The target was the phage ABA sandwich domain-containing protein from Rufibacter, or possibly one domain of it.

Target sequence: MMAFEFFLGGYGRSNFWVRLQDGYLHCAEGMGPYVEQEKTVSITDRPVWQNLVVFLENCRWKKKYVEMICDGTQWELNWQTPQQKLKSYGSNHYPADFDQFLILLNACLLEAGFTINQ

Starting minibinder sequence: GKLHLSQSVYGPAKDIDIGKVTDIVNGYAEAAKKNAKVSPAEAAVLATDPEKAKPILEKLKANGLDLEVEYDPDDDGNVRVKITGIIDKKDLQ

The predicted pose of the binder on its target:
């Protein structure tokens, strides 16, 4: 019922993938298609996850944030609950509260020693 | 368990970067240690033609590379082509 996916990366830089499945965040980091690190963290009964959910429930990101420059950072957020669907992506352009989102997401990943850098 | 590893190519619909599409697909195959590569001609079809892409995707899946492709054109004459590799964690080591 609840779906969460986040990607941040780009051609020629480290990629970060996060996907919610069965009460866990499955996280991967690597260059191009090559996974160099993967971790799994539980979201069950985690206050840090609820903080991120509150952010997402109030999130008003547009579908697209694009600045056409060569070889940069791309990102994508997919969030879906029975009450809300948010699909947003960007290329070298970001919503104003993108850093707040990363802070909240990284708090969820902290216990696995996993950090997504912009 | 399986990882869903997505990468996108964004650009003018008439001039999408086929080299990047080729590199993404064949990079997933190499990372997953599958003998399932695409030619540049096949990558061009994957990037532009959902109907003709279907048999290419089925051939890749038969060779162990499970890919999904999403096409998201925008109002600016550009398209975002998202390629997702659904890859078994044990294959990535």
């Amino acid at each position: 019922m609840m779906a969460f996916e986040f990607f941040l990366g780009g051609y020629g830089r480290s990629n970060f993938w996060v996907r919610l499945q069965d009460g866990y965040l499955h996280c991967a980091e690597g260059m191009g298609p090559y996974v160099e690190q993967e971790k799994t963290v539980s979201i069950t009964d985690r206050p840090v996850w609820q903080n991120l959910v509150v952010f997402l429930e109030n999130c008003r990101w547009k579908k697209k944030y694009v600045e056409m420059i060569c070889d940069g950072t791309q990102w994508e957020l997919n969030w879906q609950t029975p009450q809300q669907k948010l699909k947003s992506y960007g290329s070298n352009h970001y919503p104003a509260d993108f850093d707040q989102f990363l802070i909240l997401l990284n708090a969820c990943l902290l216990e696995a020693g996993f950090t997504i850098n912009q | 368990g399986k990882l869903h590893l997505s990468q996108s190519v964004y650009g003018p619909a008439k001039d999408i970067d086929i080299g990047k599409v080729t590199d993404i697909v064949n990079g997933y195959a190499e990372a997953a240690k599958k003998n399932a590569k695409v030619s540049p001609a096949e990558a061009a079809v994957l990037a532009t033609d959902p109907e003709k892409a279907k048999p290419i995707l089925e051939k890749l899946k038969a060779n162990g590379l499970d890919l999904e492709v999403e096409y998201d054109p925008d109002d600016d004459g550009n398209v975002r082509v998202k390629i997702t590799g659904i890859i078994d964690k044990k294959d990535l080591q």

All structures and outcomes described here were computed, and none was measured in an experiment.

The first round tested A31M, in the binder's first helix, and the design was about as likely to bind as the starting one, by the model. Ala31 had rested against Pro33 and Tyr34 in a target loop. Methionine kept both contacts and reached Val35 as well, but the added nonpolar contact brought no evident benefit. The starting design remained the incumbent.

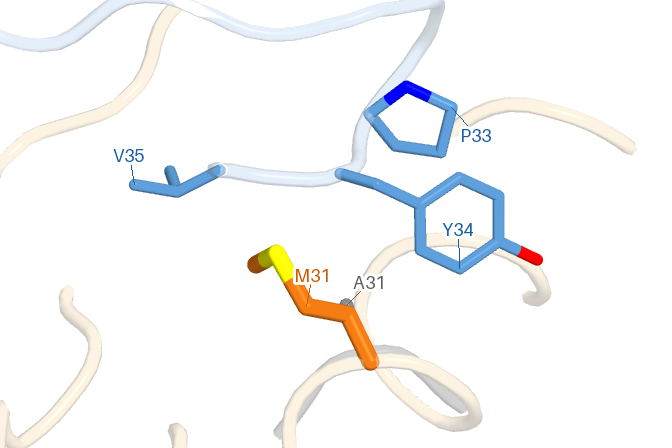
A31M is shown with the old side chain in gray, the new one in orange, and target Pro33, Tyr34 and Val35 in blue. Here and below, any dashes link polar atoms that lie close in one sampled model; the text follows the consensus of the predictions, so the two can differ.

Q7T, in the binder's first strand, gave a design expected to be a weaker binder. Gln7 had only grazed target Asn15, Gly32 and Pro33, and the shorter threonine brushed Phe7 and Trp17 instead. Binder Leu3 gained contact with target Ala28 and binder Lys89 a hydrogen bond to target Thr40, while binder Ala31 lost touch with target Tyr34. These mixed changes offered no clear explanation.

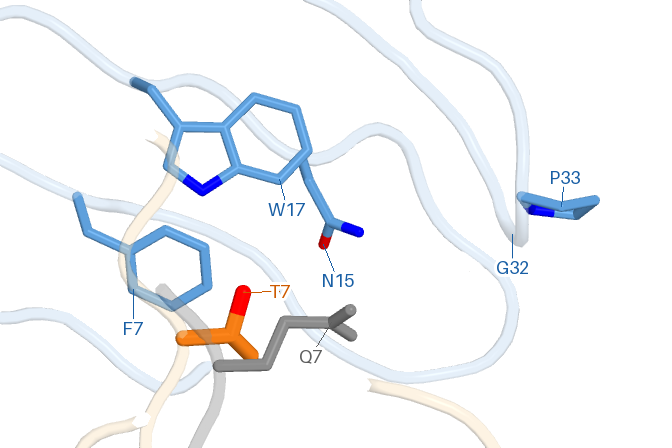
Q7T is shown with target Phe7, Asn15, Trp17, Gly32 and Pro33.

With L5K, in the same strand, the design became far less likely to bind, by the model. Leu5 had lain against target Trp17 and Val35, whereas the lysine variant could not be placed on the target with confidence. Bringing a charge into this hydrophobic patch was probably costly.

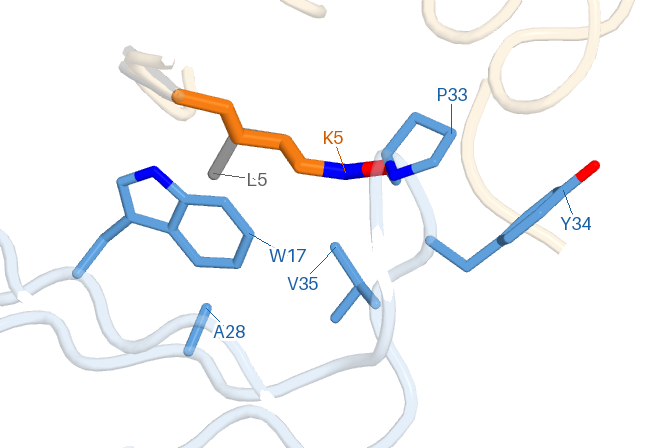
L5K is shown with target Trp17, Ala28, Pro33, Tyr34 and Val35.

The more conservative L5V was inferior by the score. Valine still met target Trp17 and Val35, and binder Leu3 gained contact with target Ala28. Being shorter and branched nearer the backbone, valine may have filled the space less well. Together, the two edits suggested that both nonpolar character and shape mattered here.

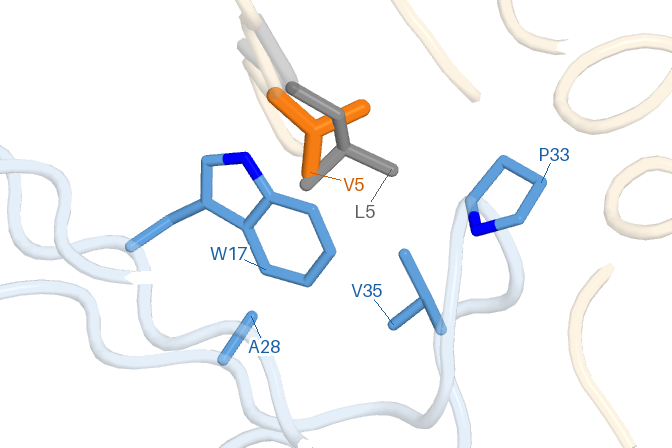
L5V is shown with target Trp17, Ala28, Pro33 and Val35.

The next round introduced K89R in a loop near the binder's C-terminus, and a much weaker binder was expected. Lys89 had lain against target Glu38 and formed a salt bridge with it. Arginine preserved the positive charge, yet no reliable binding arrangement emerged. Its broader guanidinium group may have fitted poorly, although no contacts were available to confirm this.

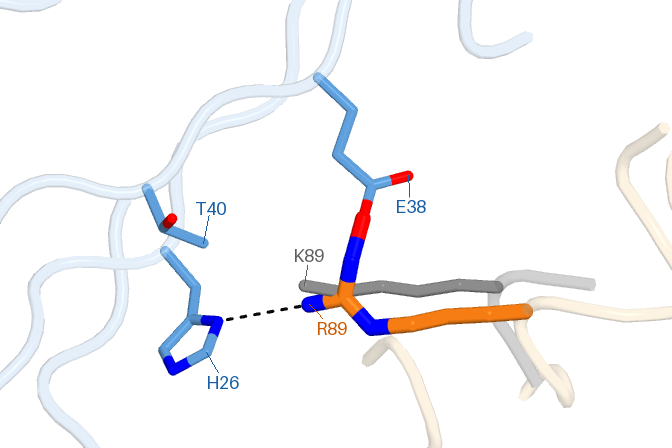
K89R is shown with target His26, Glu38 and Thr40.

Y10N, in the first strand, proved far inferior by the score. The Tyr10 ring had covered target Val66 and Met68, and with asparagine the model could not settle on a complex. A small polar amide was presumably a poor substitute for a broad ring against these nonpolar side chains.

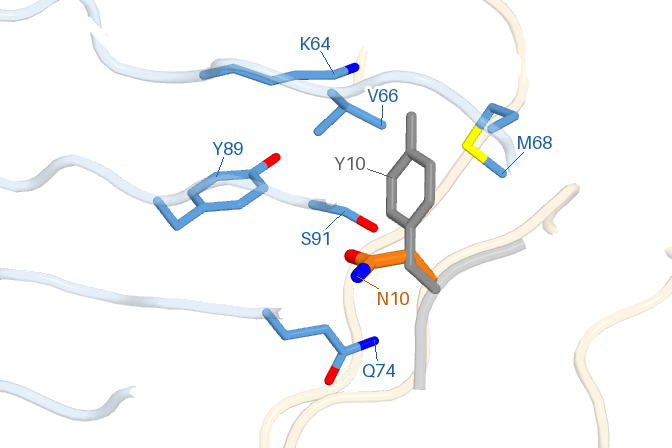
Y10N is shown with target Lys64, Val66, Met68, Gln74, Tyr89 and Ser91.

By the model, H4R also left the design much less likely to bind. His4, in the first strand, had sat against target Arg19, while the variant's placement was uncertain. Replacing a compact, mostly neutral ring with a positive side chain beside another arginine may have cost a good fit and added repulsion.

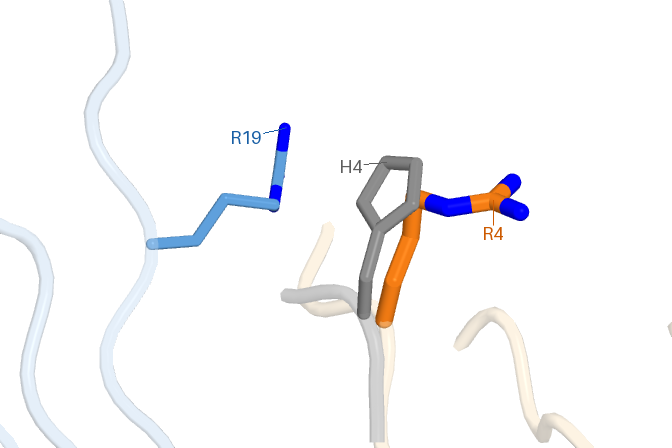
H4R is shown with target Arg19.

A31P was expected to weaken binding. Unlike alanine, which met target Pro33 and Tyr34, proline kept no consistent contact with the target. Neighbouring binder Glu30 also lost its hydrogen bond to target Tyr34, although binder His4 gained one to target Arg19. Proline lacks the backbone hydrogen used in helical bonding and may have distorted this part of the helix.

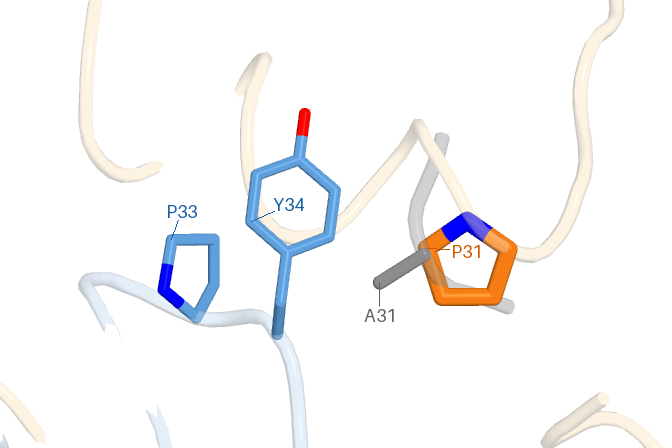
A31P is shown with target Pro33 and Tyr34.

The charge reversal K89E was far inferior by the score. It replaced the lysine paired with target Glu38 by a second acid, and no dependable complex was predicted. Repulsion was a plausible contributor, but arginine had also fared badly, so the position seemed to need lysine's shape as well as its charge.

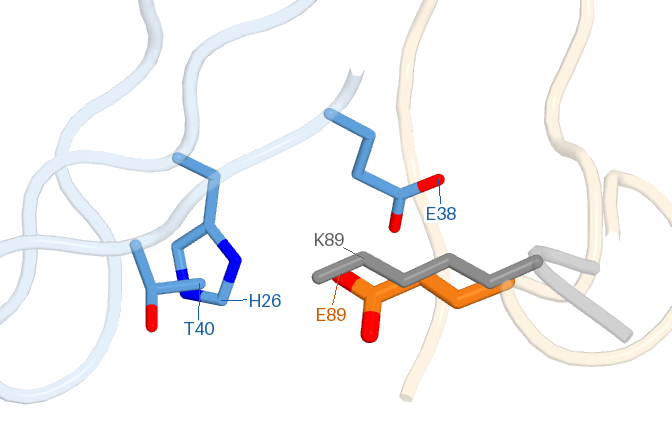
K89E is shown with target His26, Glu38 and Thr40.

S6D, in the first strand, made binding less likely, by the model. The backbone hydrogen bond from this position to target Trp17 survived, and aspartate added side-chain contact with target Phe7 and Trp17. However, it lay close to target Glu76, as binder Glu70 now did too. The clustering of negative charges probably outweighed the added contact.

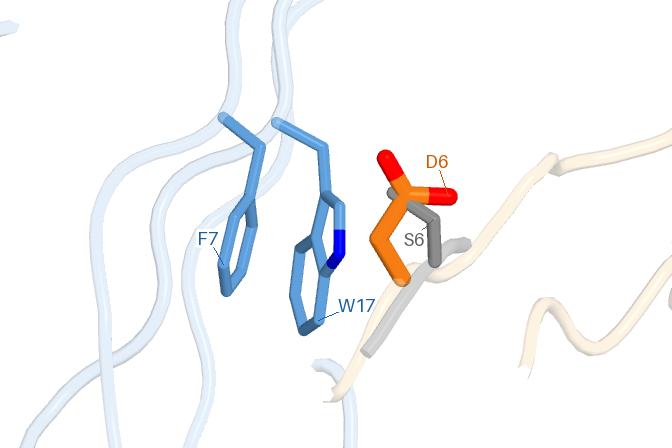
S6D is shown with target Phe7 and Trp17.

A31Q was expected to give a stronger binder and became the incumbent. Alanine had offered only nonpolar contact with target Pro33 and Tyr34. Glutamine lay against Tyr34 and Val35 and formed hydrogen bonds to the backbone of Pro33 and Val35. Since the similarly long methionine had made no appreciable difference, these bonds were the likely advantage. Binder Gln7 also gained a hydrogen bond to the backbone of target Gly32, and binder Leu3 met target Ala28, although binder Glu70 came near the like-charged target Glu76.

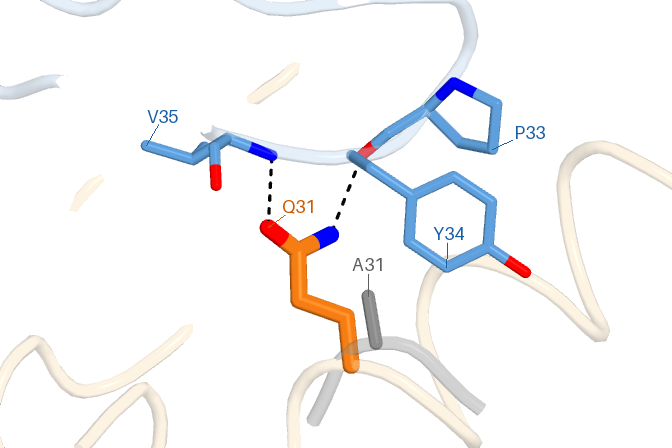
A31Q is shown with target Pro33, Tyr34 and Val35.

Against this new incumbent, Q31V was inferior by the score. Valine touched target Pro33 and Tyr34 but could not supply glutamine's hydrogen bonds, and the bond from binder Gln7 to target Gly32 also disappeared. A new salt bridge between binder Lys82 and target Glu5 evidently did not compensate, which supported the value of bonding to the loop backbone.

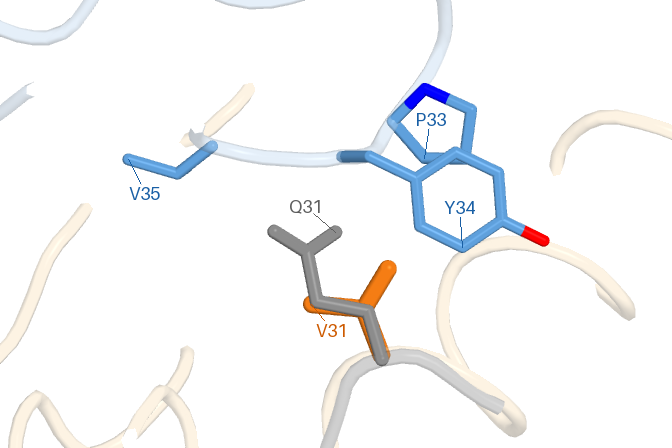
Q31V is shown with target Pro33, Tyr34 and Val35.

A much weaker binder was expected from H4L. Leucine still lay against target Arg19, and binder Glu70 was no longer close to target Glu76, so the contacts did not explain the decline. With both arginine and leucine faring poorly, histidine's flat, polar ring may have been particularly suited to the neighbouring guanidinium group.

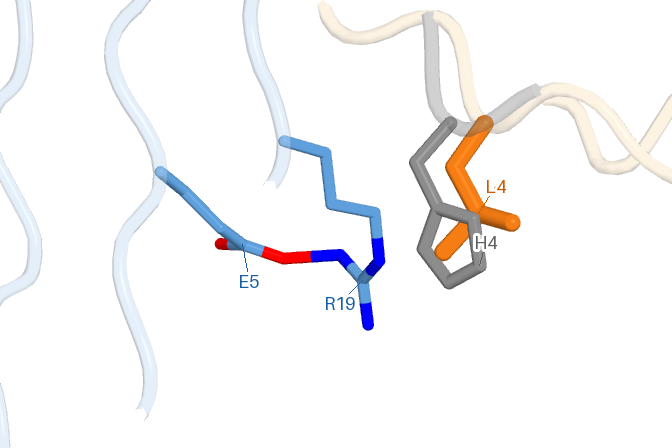
H4L is shown with target Glu5 and Arg19.

The round testing S8I produced a design more likely to bind, by the model, and the edit was carried forward alongside A31Q. Ser8, in the first strand, had scarcely reached target Phe7 and Gln74, whereas isoleucine settled against both. This larger hydrophobic residue, well suited to strands, probably filled space that serine had left open. Binder Gln7 also gained contact with target Pro33, and binder Lys89 with target His26.

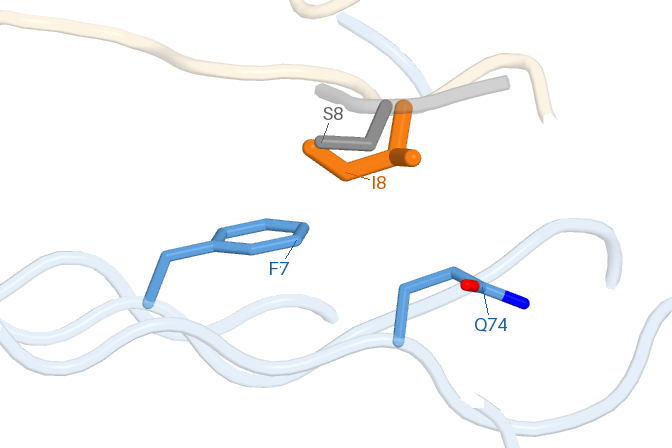
S8I is shown with target Phe7 and Gln74.

Q31E was far inferior to the incumbent by the score. Glutamate touched target Pro33 and Tyr34 and kept a hydrogen bond to the Val35 backbone, but lost the one to Pro33. Binder Gln7 lost contact with target Gly32 and Pro33, and binder Leu3 exchanged target Ala28 for Glu38. Glutamate has nearly the shape of glutamine, so the likely causes were its inability to donate a hydrogen bond and the cost of partly burying a charge.

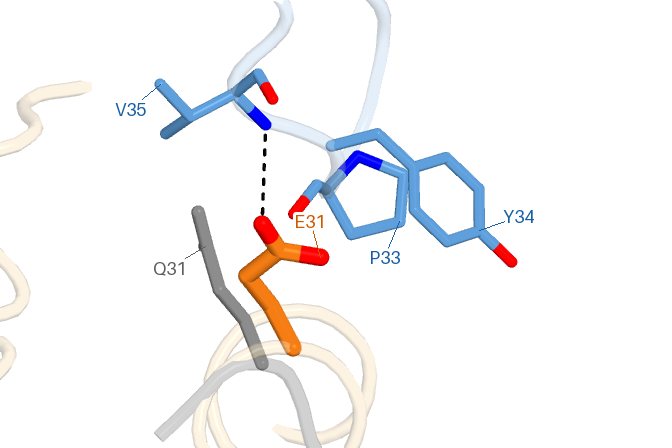
Q31E is shown with target Pro33, Tyr34 and Val35.

E30W, in the first helix, left the expected binding strength essentially unchanged and was not retained. The hydrogen bond from Glu30 to target Tyr34 gave way to contact between the two aromatic side chains, and binder Gln7 gained a hydrogen bond to target Asn15. The gains and the loss appeared to balance.

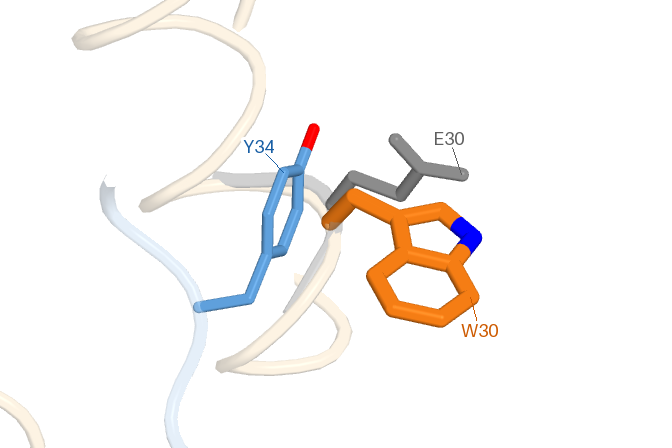
E30W is shown with target Tyr34.

With L3F, in the first strand, the design was far less likely to bind, by the model. Leu3 had fitted against target Ala28 and Val35. Phenylalanine kept Ala28 but met Glu38 in place of Val35, while binder Gln7 lost contact with target Pro33. The rigid ring was perhaps too bulky for the space that leucine occupied.

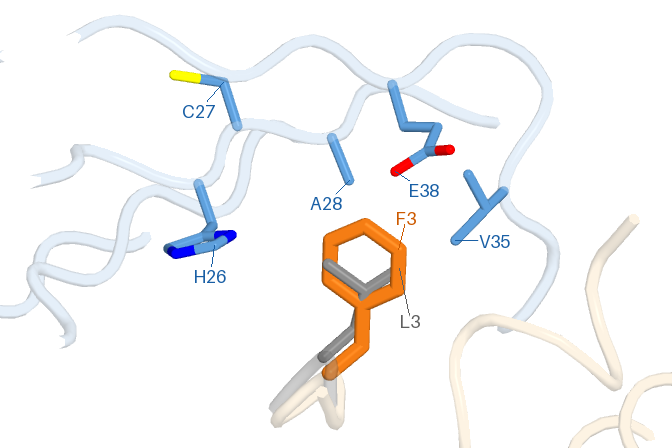
L3F is shown with target His26, Cys27, Ala28, Val35 and Glu38.

R80A, in the binder's third strand, was superior by the score and was kept. Arg80 had formed a salt bridge with target Glu76 and lain against target Tyr89, and alanine retained only the Tyr89 contact. Elsewhere, binder Ile8 reached target Tyr89, binder Pro12 met target Met68, and binder Asp23 formed a hydrogen bond to target Tyr11. Binder Glu70 was no longer close to target Glu76, though binder Gln7 lost some contact with target Gly32 and Pro33. Removing the long side chain may have let the surfaces fit more closely, which was apparently worth more than the salt bridge.

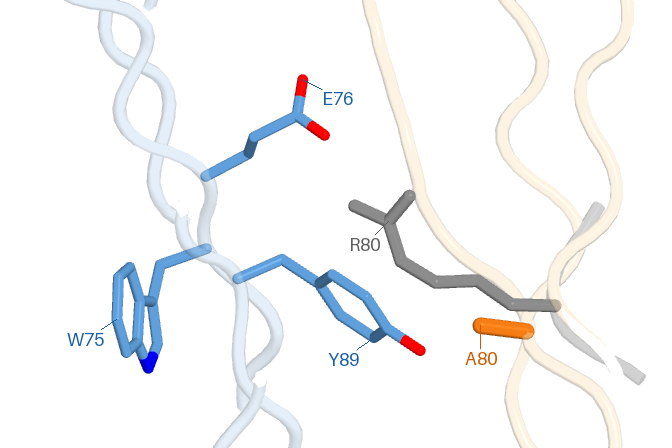
R80A is shown with target Trp75, Glu76 and Tyr89.

The best design overall combined A31Q, S8I and R80A. It was expected to be a much stronger binder than the starting design, and its interface was predicted with confidence.

Final sequence: GKLHLSQIVYGPAKDIDIGKVTDIVNGYAEQAKKNAKVSPAEAAVLATDPEKAKPILEKLKANGLDLEVEYDPDDDGNVAVKITGIIDKKDLQ

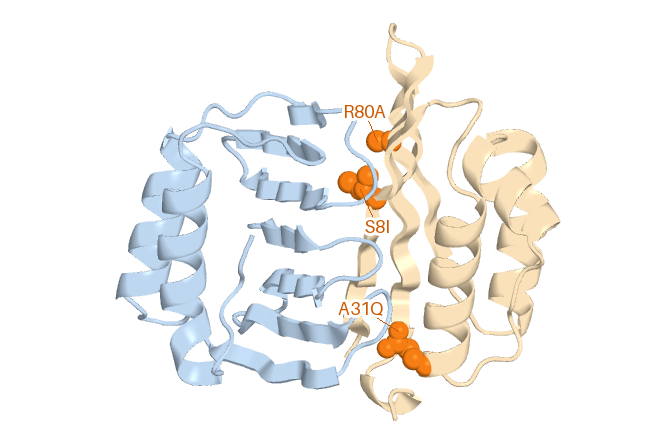
The final complex is shown with the target in pale blue, the binder in pale orange, and the side chains changed from the start as orange spheres.

For this target, the predictions favored a binder whose first strand made backbone hydrogen bonds from Lys2 and Ser6 to target Arg19 and Trp17, supported by well-fitted side chains. These were Leu3 against target Ala28 and Val35, His4 beside Arg19, Leu5 against Trp17 and Val35, Ile8 against Phe7, Gln74 and Tyr89, and Tyr10 over Val66 and Met68. The target's loop from Gly32 to Val35 was best served by neutral amides able to bond to its backbone, above all binder Gln31 and also Gln7. Binder position 30 tolerated either glutamate or tryptophan beside target Tyr34.

Among the charged contacts, the predictions favored lysine specifically at binder position 89, opposite target Glu38, but small alanine over arginine at position 80. Other salt bridges joined binder Lys20 to target Asp71, Lys82 to Glu76, Glu70 to Lys87, Asp72 to Lys63 and Lys64, and Asp74 to Lys64, although none was tested by an edit. The choices to avoid, by the model, were a bulky ring at binder position 3, arginine or leucine at 4, a charged or shorter residue at 5, an acid at 6, threonine at 7, a small polar residue at 10, proline, valine or glutamate at 31, and arginine or glutamate at 89.